# Shaping a minibinder against an Alicyclobacillus Spo0B domain protein

The surface this binder covered was mostly helical, with leucines and a tyrosine set among polar side chains and loops alongside. It belonged to a Spo0B domain-containing protein from Alicyclobacillus.

Target sequence: MDGWPDVFRQHRHDVLNGLQLVQGYLQLGKPDRALAALIELSGWLQGVSRAQSVAADSDWEFVFAVATCASLELAACERLFPMDEPLLRELSHLWRALQQSLASSSVPRLRVQVYGTAEPGVPSRSADVVLMGDPDVDRWWLGVADELGRGLTRVNIRIRRDGCHPY

Starting minibinder, 68 residues: MRRRTPREFAEFAYEFAERGDERNALRALRLLSGALERDGRYADDEELARLTRRGRRAHRRVVRRNRR

A model of the two together, with the target as the first chain:
């Protein structure tokens, strides 16, 4: 587990590298690719902000996982915080495992929604992790679901099509 | 995808050098070197190694051309 100085350094490097990708594509006359890179960078950072704005101090490990997993966008986060310790540990580990799995795949990024069970005075003990899919994400998930889901006791992972008509 | 970022920097180095842009080719190579130093997982990436060699060769060519 990395401490906050290492997390900050890694996060800063990832932000700067993302900006260099955008700048490079613009300088090469590839504005569509520059825009795609900017949308990915922005989505990740909006996810960091979403977690940081509502997380309790005790949830810091998950916020650090979101901040250092630049291929994952936390697109929604409902009733998640605060988490009990077992959920926090399991979800933070899953976040890093998702990032690692994407690094060896053709899927460039993943948008994820997380739904906890927190109530006033009662921390979340479980969470639904919803991967926002398209055909490439679906294919990737089919290949890794057994491995990534092995050993999970607090987290349920499912995939949902990010479509025009959810019904 | 963070593993793809070094490959993109390697591609930038080649593309900038082929356009005669020595300065931005060098910048791309410096970004590539920094990413490789931070993450040893790229040591076995043969395609990245190939792209890196191509970018470095292209940069050397533009440096030589511009020195005339």
């Amino acid at each position: 587990m990395d401490g906050w100085p290492d997390v900050f350094r890694q996060h800063r490097h990832d932000v700067l590298n993302g900006l260099q990708l955008v700048q490079g594509y613009l300088q090469l006359g590839k504005p569509d690719r520059a825009l795609a890179a900017l949308i990915e960078l922005s989505g990740w950072l909006q996810g960091v902000s979403r977690a940081q704005s509502v997380a309790a101090d005790s949830d810091w490990e998950f916020v650090f996982a979101v901040a250092t997993c630049a291929s994952l966008e936390l697109a929604a986060c409902e009733r998640l915080f605060p988490m009990d310790e077992p959920l926090l540990r399991e979800l933070s580990h899953l976040w890093r495992a998702l990032q690692q799995s994407l690094a060896s795949s053709s899927v460039p990024r993943l948008r994820v929604q997380v739904y906890g069970t927190a109530e006033p005075g009662v921390p979340s003990r479980s969470a639904d992790v919803v991967l926002m899919g398209d055909p490439d994400v679906d294919r990737w998930w089919l290949g890794v679901a057994d491995e990534l889901g092995r050993g999970l006791t607090r987290v349920n992972i499912r995939i949902r099509r990010d479509g025009c008509h959810p019904y | 995808m963070r593993r793809r970022t070094p490959r993109e920097f390697a591609e930038f180095a080649y593309e900038f050098a082929e356009r005669g842009d020595e300065r931005n080719a060098l910048r791309a190579l410096r970004l590539l070197s920094g990413a490789l130093e931070r993450d040893g997982r790229y040591a076995d990436d043969e395609e990245l190694a190939r792209l890196t060699r191509r970018g470095r060769r292209a940069h050397r060519r533009v440096v030589r051309r511009n020195r005339r």

Every structure and binding effect here was computed, and none was measured. Each round made substitutions in the parent, the best design up to that point. Residues are the binder's unless labelled as the target's.

## Round 1: F to I at position 12, R to L at position 27

In the first helix, F12 lay against target L21, G24, Y25 and L28. In the second, R27 grazed target Q20 and Q23. Predicted affinity fell far below the parent's. No reliable pose emerged to explain why.

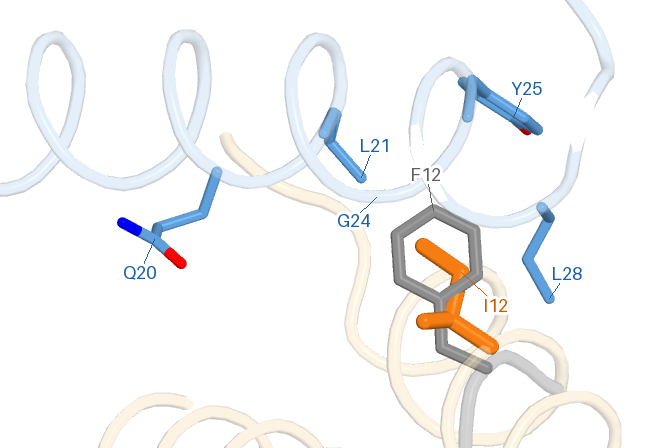
F to I at position 12, overlaid on the parent's pose, with the old side chain gray, the new orange, and target residues including L21 and Y25 blue. In every panel, a dashed line is a polar contact in that particular model; a bond that most other predictions lack is treated as absent in the text.

## Round 2: A to Y at position 28, R to Y at position 41

A28, in the second helix, had no lasting contact, while loop residue R41 brushed target Q100. The prediction was improved binding, and this became the parent.

Y28 nestled against target Q20 and G24, hydrogen bonding to their backbone, and R38 gained a salt bridge to target D14. Y41 made no stable contact. Glycine's lack of a side chain probably left room for the Y28 ring.

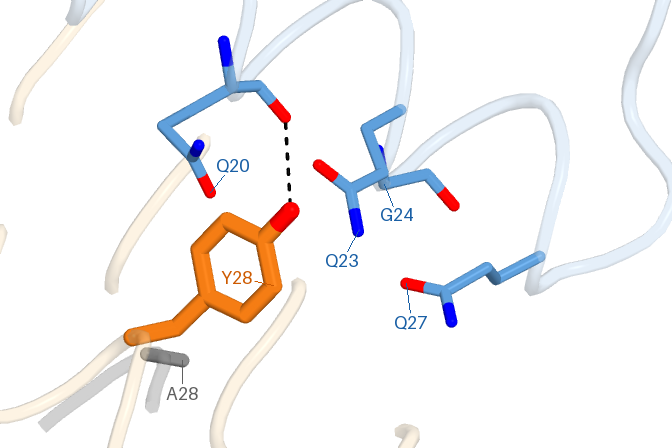
A to Y at position 28, beside target Q20 and G24.

## Round 3: M to A at position 1, E to Q at position 8, F to I at position 12

M1 skimmed target A103 and S104. E8 touched target L21 and hydrogen bonded to target Y25, beside the patch under F12. Modelled affinity appeared higher, and all three substitutions were kept.

Q8 preserved its contacts without the charge, I12 covered only target Y25 and L28, and A1 remained peripheral. These contacts did not explain the gain, but isoleucine alone evidently need not cause the collapse of round 1.

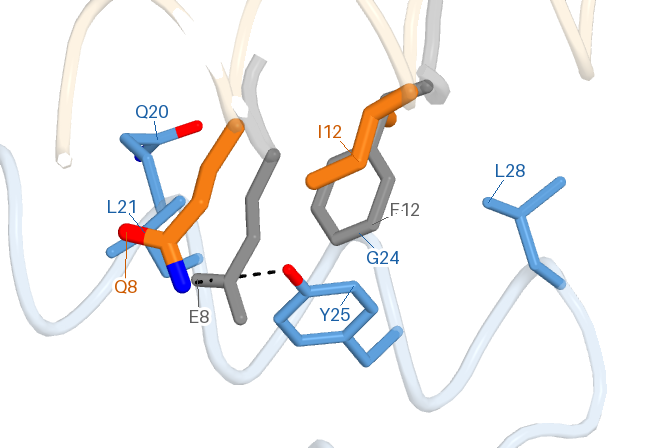
F to I at position 12 and E to Q at position 8, near target L21, Y25 and L28.

## Round 4: F to Y at position 16, N to D at position 24, Y to F at position 28

F16 rested on target Q27 and L28, N24 grazed target Q27, and Y28 bonded to the target backbone. The result was a much worse predicted binder, with no dependable pose. Losing the Y28 hydroxyl may have contributed.

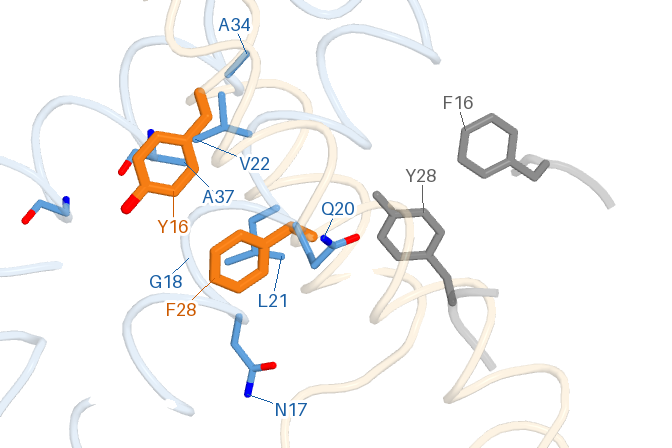
Y to F at position 28 and F to Y at position 16, overlaid on the parent's pose, with target Q20 and L21.

## Round 5: L to Y at position 31, Y to T at position 41

L31, in the second helix, leaned on target Q20, while Y41 had no regular partner. Computed binding improved, giving a new parent.

Y31 still met target Q20, T41 stayed free, and R27 lost a hydrogen bond to that glutamine. A flat ring may suit its amide, though neither substitution was tested alone.

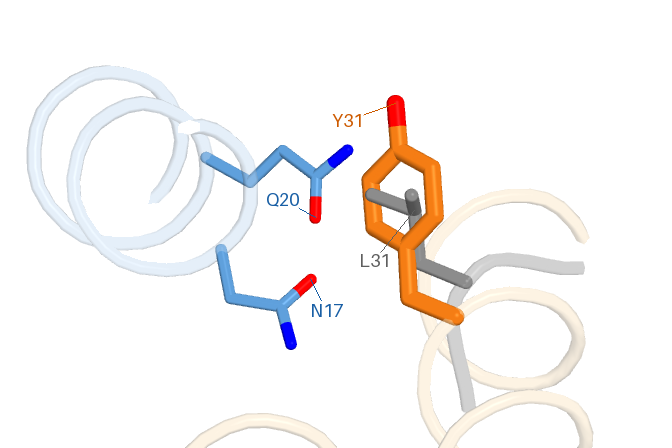
L to Y at position 31, beside target N17 and Q20.

## Round 6: Y to F at position 28, Y to R at position 31

Both tyrosines touched target Q20. Expected affinity stood far below the parent's. The replacements still reached it, but F28 lacked the backbone hydrogen bonds, suggesting that the hydroxyl mattered. R31 could share the blame.

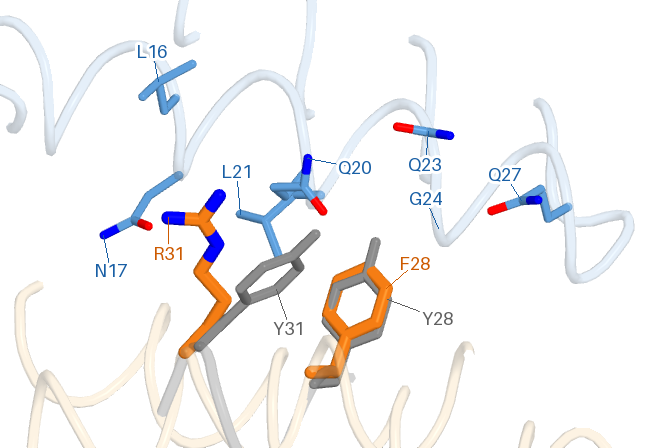
Y to F at position 28 and Y to R at position 31, near target Q20 and G24.

## Round 7: R to Y at position 3, F to Y at position 16, Y to A at position 31

Loop residue R3 formed a salt bridge with target D14, F16 covered target Q27 and L28, and Y31 met target Q20. Modelling indicated severely impaired binding. Without a trustworthy pose, lost charge pairing and packing were only possible causes.

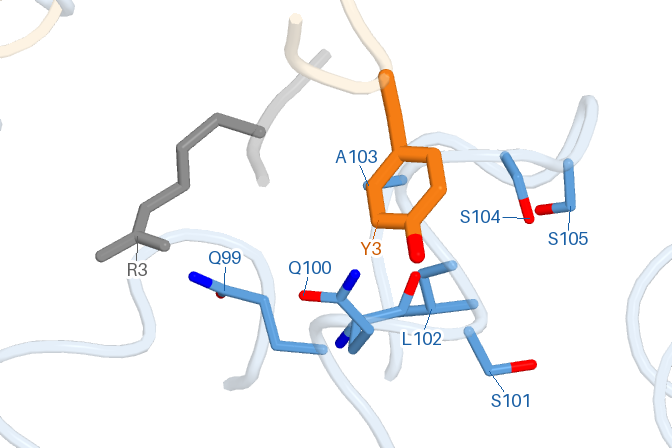
R to Y at position 3, overlaid on the parent's pose, with target Q99 to S105.

## Round 8: R to K at position 3, R to Q at position 4, F to S at position 16

R3 paired with target D14, R4 held the target's S105 backbone and P108, and F16 lay on target Q27 and L28. The substitutions seemed to lower predicted affinity.

The binder shifted, K3 moved to target A103, and Q4 and S16 kept only glancing contacts. Serine was probably too small to replace the ring.

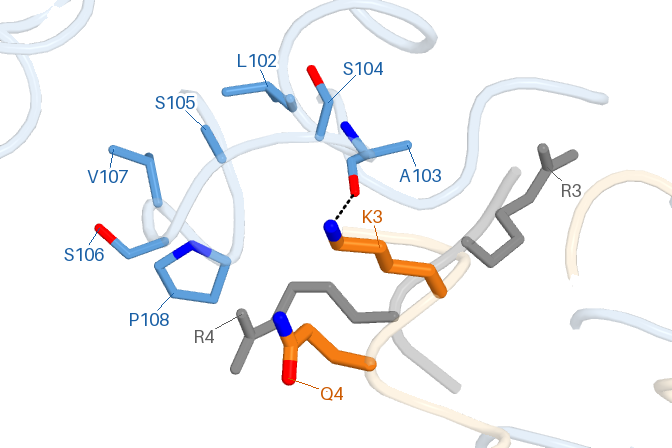
R to K at position 3 and R to Q at position 4, near target A103, S105 and P108.

## Round 9: Q to F at position 8, F to S at position 9

Q8 hydrogen bonded to target Y25, and F9 spanned target N17, Q20 and L21. Modelled binding deteriorated sharply. F8 touched target L21 but lost the bond, while S9 hardly reached that leucine. A ring next door apparently could not make up for these losses.

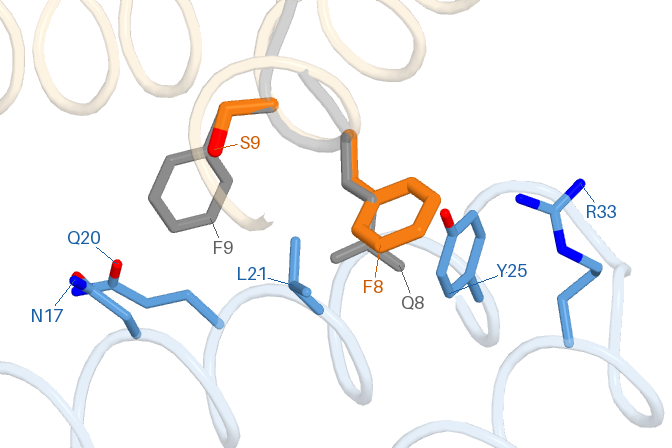
Q to F at position 8 and F to S at position 9, around target L21 and Y25.

## Round 10: Q to Y at position 8, E to N at position 15

Along the first helix, Q8 bonded to target Y25 and E15 formed a salt bridge with target K30. Computed affinity ended below the parent's. Y8 and N15 still touched target L21 and L28 respectively, but both polar links disappeared, the likely cost.

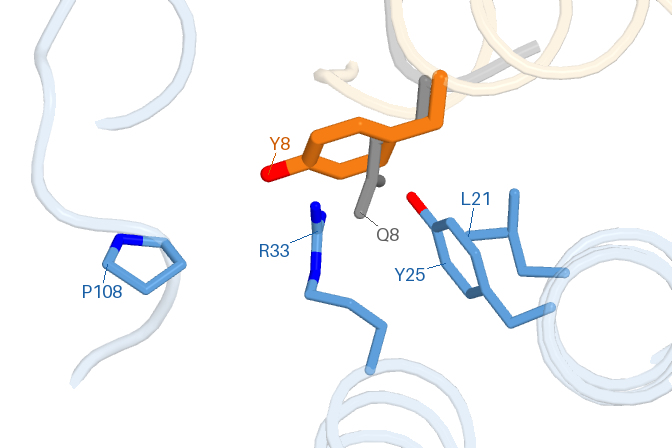
Q to Y at position 8, near target L21 and Y25.

## Round 11: F to L at position 9, I to T at position 12

F9 and I12 together covered target L21, Y25 and L28. The variant was a far poorer binder in the prediction, with no settled pose. Smaller side chains, one of them polar, plausibly covered this hydrophobic patch too thinly.

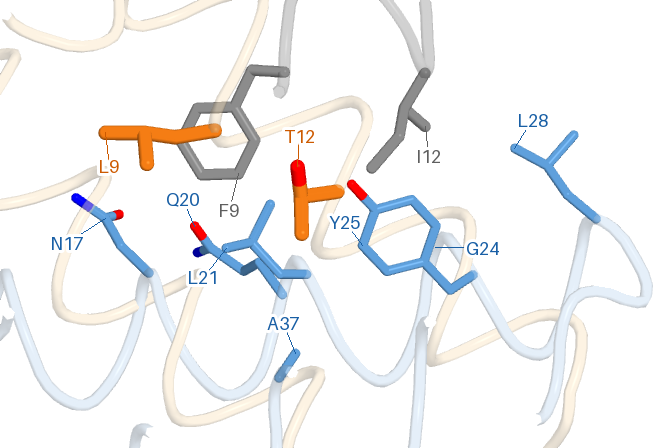
F to L at position 9 and I to T at position 12, overlaid on the parent's pose, with target L21 and L28.

## Round 12: Y to Q at position 31, R to S at position 38

Y31 sat against target Q20, and R38 lay along target H13, hydrogen bonding to it. The calculation returned greatly impaired binding. Q31 retained its partner but S38 lost contact, so shortening that side chain may have loosened the second helix's grip.

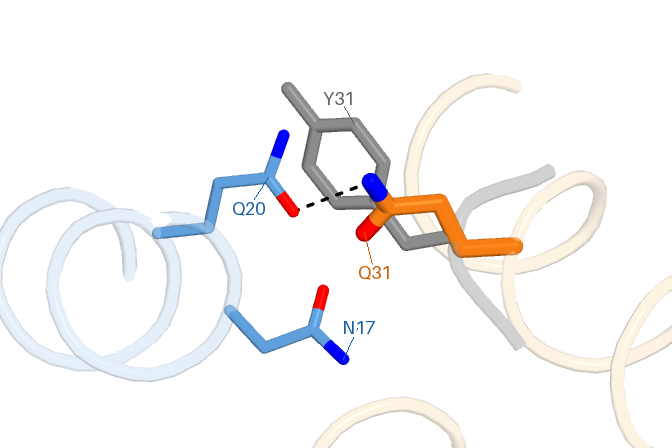
Y to Q at position 31, beside target N17 and Q20.

## Round 13: R to A at position 2, R to V at position 3, I to N at position 12

R2 brushed target Q99 and A103, R3 paired with target D14, and I12 touched target Y25 and L28. Expected affinity appeared lower.

The binder's tip gained contacts, including a V3 backbone hydrogen bond to target S71. Losing the salt bridge and placing polar N12 on a hydrophobic patch may have outweighed them.

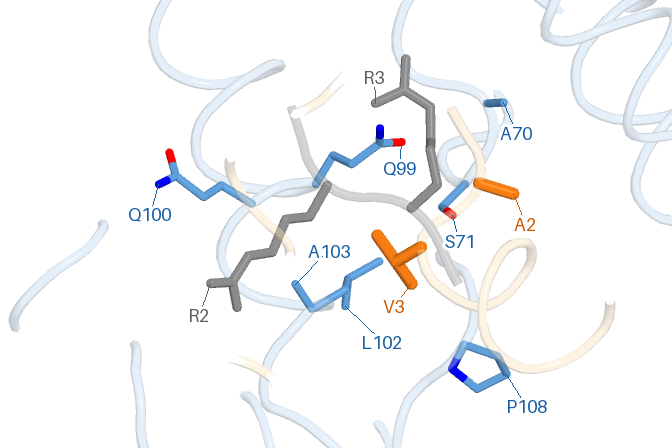
R to V at position 3 and R to A at position 2, near target A70, S71 and A103.

## Round 14: R to M at position 7, R to K at position 19, R to E at position 38

R7 had no consistent partner, R19 bonded to the target's L28 backbone, and R38 held target H13. Predicted binding deteriorated badly, leaving the pose uncertain. Repulsion between E38 and target D14 was one possibility.

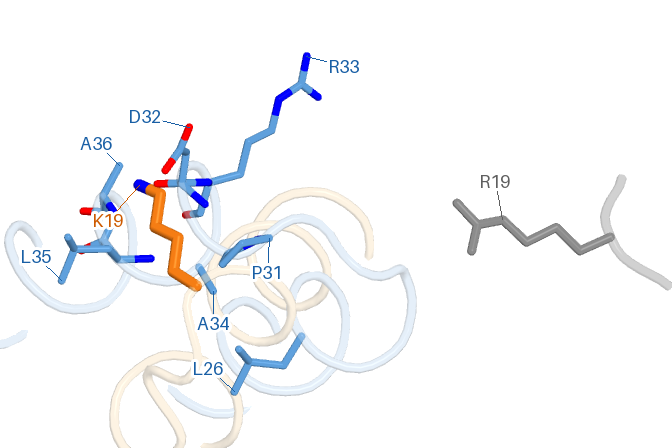
R to K at position 19, overlaid on the parent's pose, with target L26 and P31 to A36.

## Round 15: E to Q at position 15, N to L at position 24, R to E at position 38

E15 paired with target K30, N24 skimmed target Q27, and R38 bonded to target H13. Modelled affinity stood below the parent's.

L24 settled against target Q27, but Q15 traded the salt bridge for a hydrogen bond, and E38 touched the histidine without bonding. Weaker polar links probably dominated.

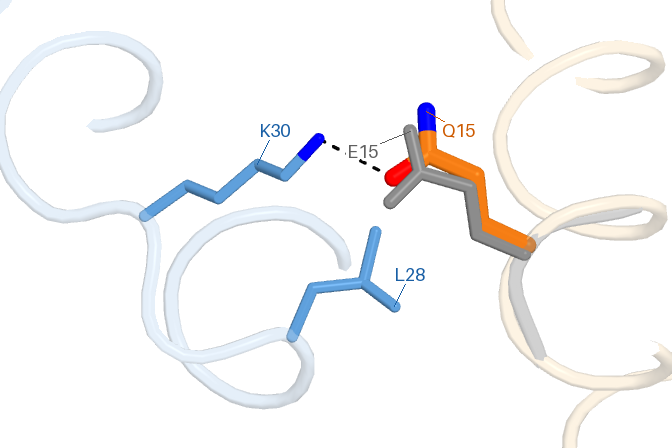
E to Q at position 15, beside target L28 and K30.

## Round 16: R to F at position 2, R to L at position 4

R2 grazed target Q99 and A103, while R4 engaged target S105 and P108. The model reported impaired binding. F2 found target E40, L41 and A70, and L4 kept the proline contact. Losing the hydrogen bond to target S105 may have cost more than the new packing supplied.

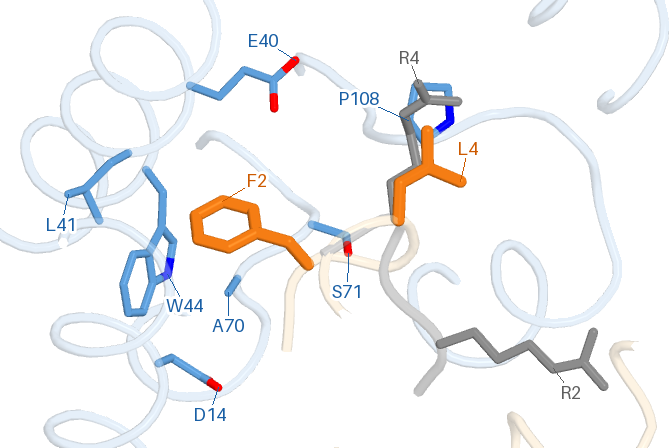
R to F at position 2 and R to L at position 4, with the parent overlaid on the new pose, near target L41, A70 and P108.

## Round 17: A to L at position 1, Y to K at position 28

A1 had no persistent contact, whereas Y28 gripped target Q20 and G24. The outcome was a much weaker predicted binder. L1 stayed free, and K28 bonded to target Q20 but missed target G24, pointing to the lost tyrosine as the likelier cause.

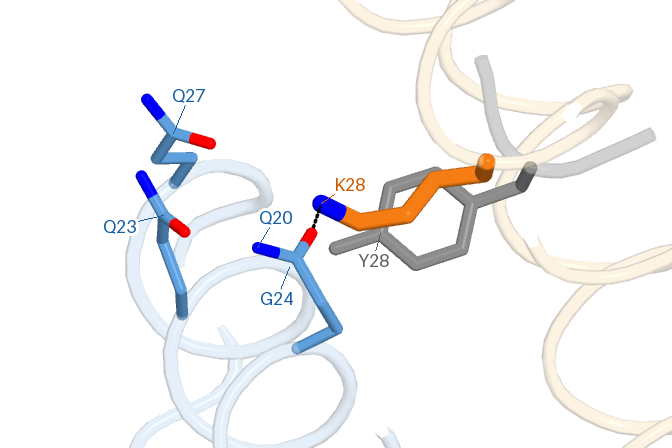
Y to K at position 28, beside target Q20 and G24.

## Round 18: R to Q at position 2, R to N at position 19

R2 lightly touched target Q99 and A103, and R19 bonded to the target's L28 backbone. Computed binding remained comparable, and the parent stayed. N19 scarcely reached that leucine, while the Q2 backbone bonded to target Q100. Either the changes offset each other or neither mattered much.

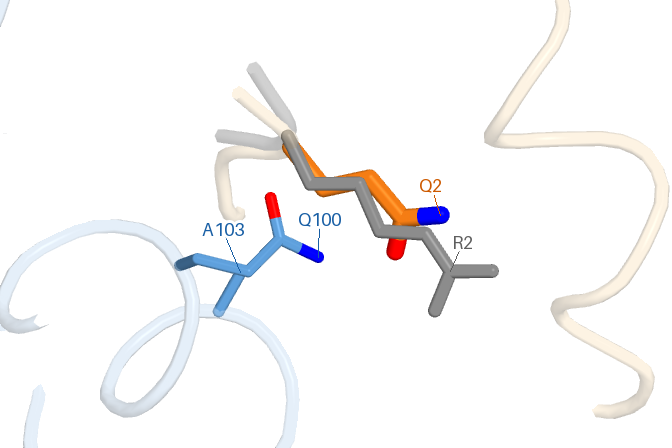
R to Q at position 2, near target Q100 and A103.

## The resulting design

The best design came from round 5, carrying A1, Q8, I12, Y28, Y31 and T41. It was predicted to bind far better than the start, with a confidently modelled interface.

Final sequence: ARRRTPRQFAEIAYEFAERGDERNALRYLRYLSGALERDGTYADDEELARLTRRGRRAHRRVVRRNRR

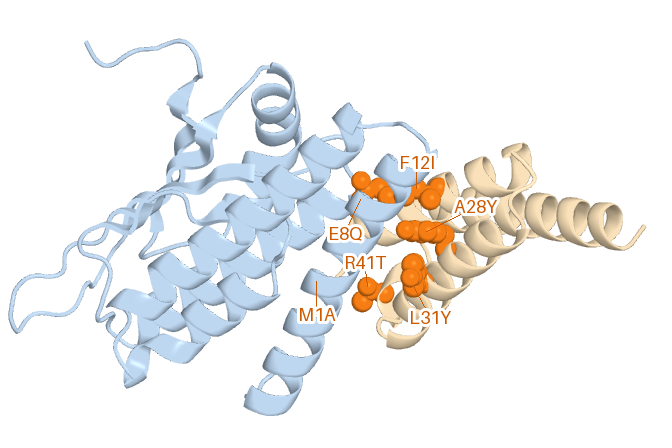
The final complex, with the target pale blue, the binder pale orange, and side chains changed from the start as orange spheres.

## What this target wants

On the first helix, the predictions favored hydrophobic F9, I12 and F16 over the target's L21, Y25 and L28 patch. On the second, they favored tyrosine at 28, whose ring and hydroxyl suited target Q20 and G24, and another at 31 against target Q20.

Around that core, they favored matched polar partners: positive R3 for target D14, negative E15 for target K30, and hydrogen bonds from R4, Q8 and R38 to target S105, Y25 and H13 respectively.

Substitutions always came in groups, so individual roles remained inferences. With that caution, the predictions argued against putting small or polar residues on the hydrophobic patch, replacing Y28, or trading the surrounding polar links for extra packing at the binder's tip.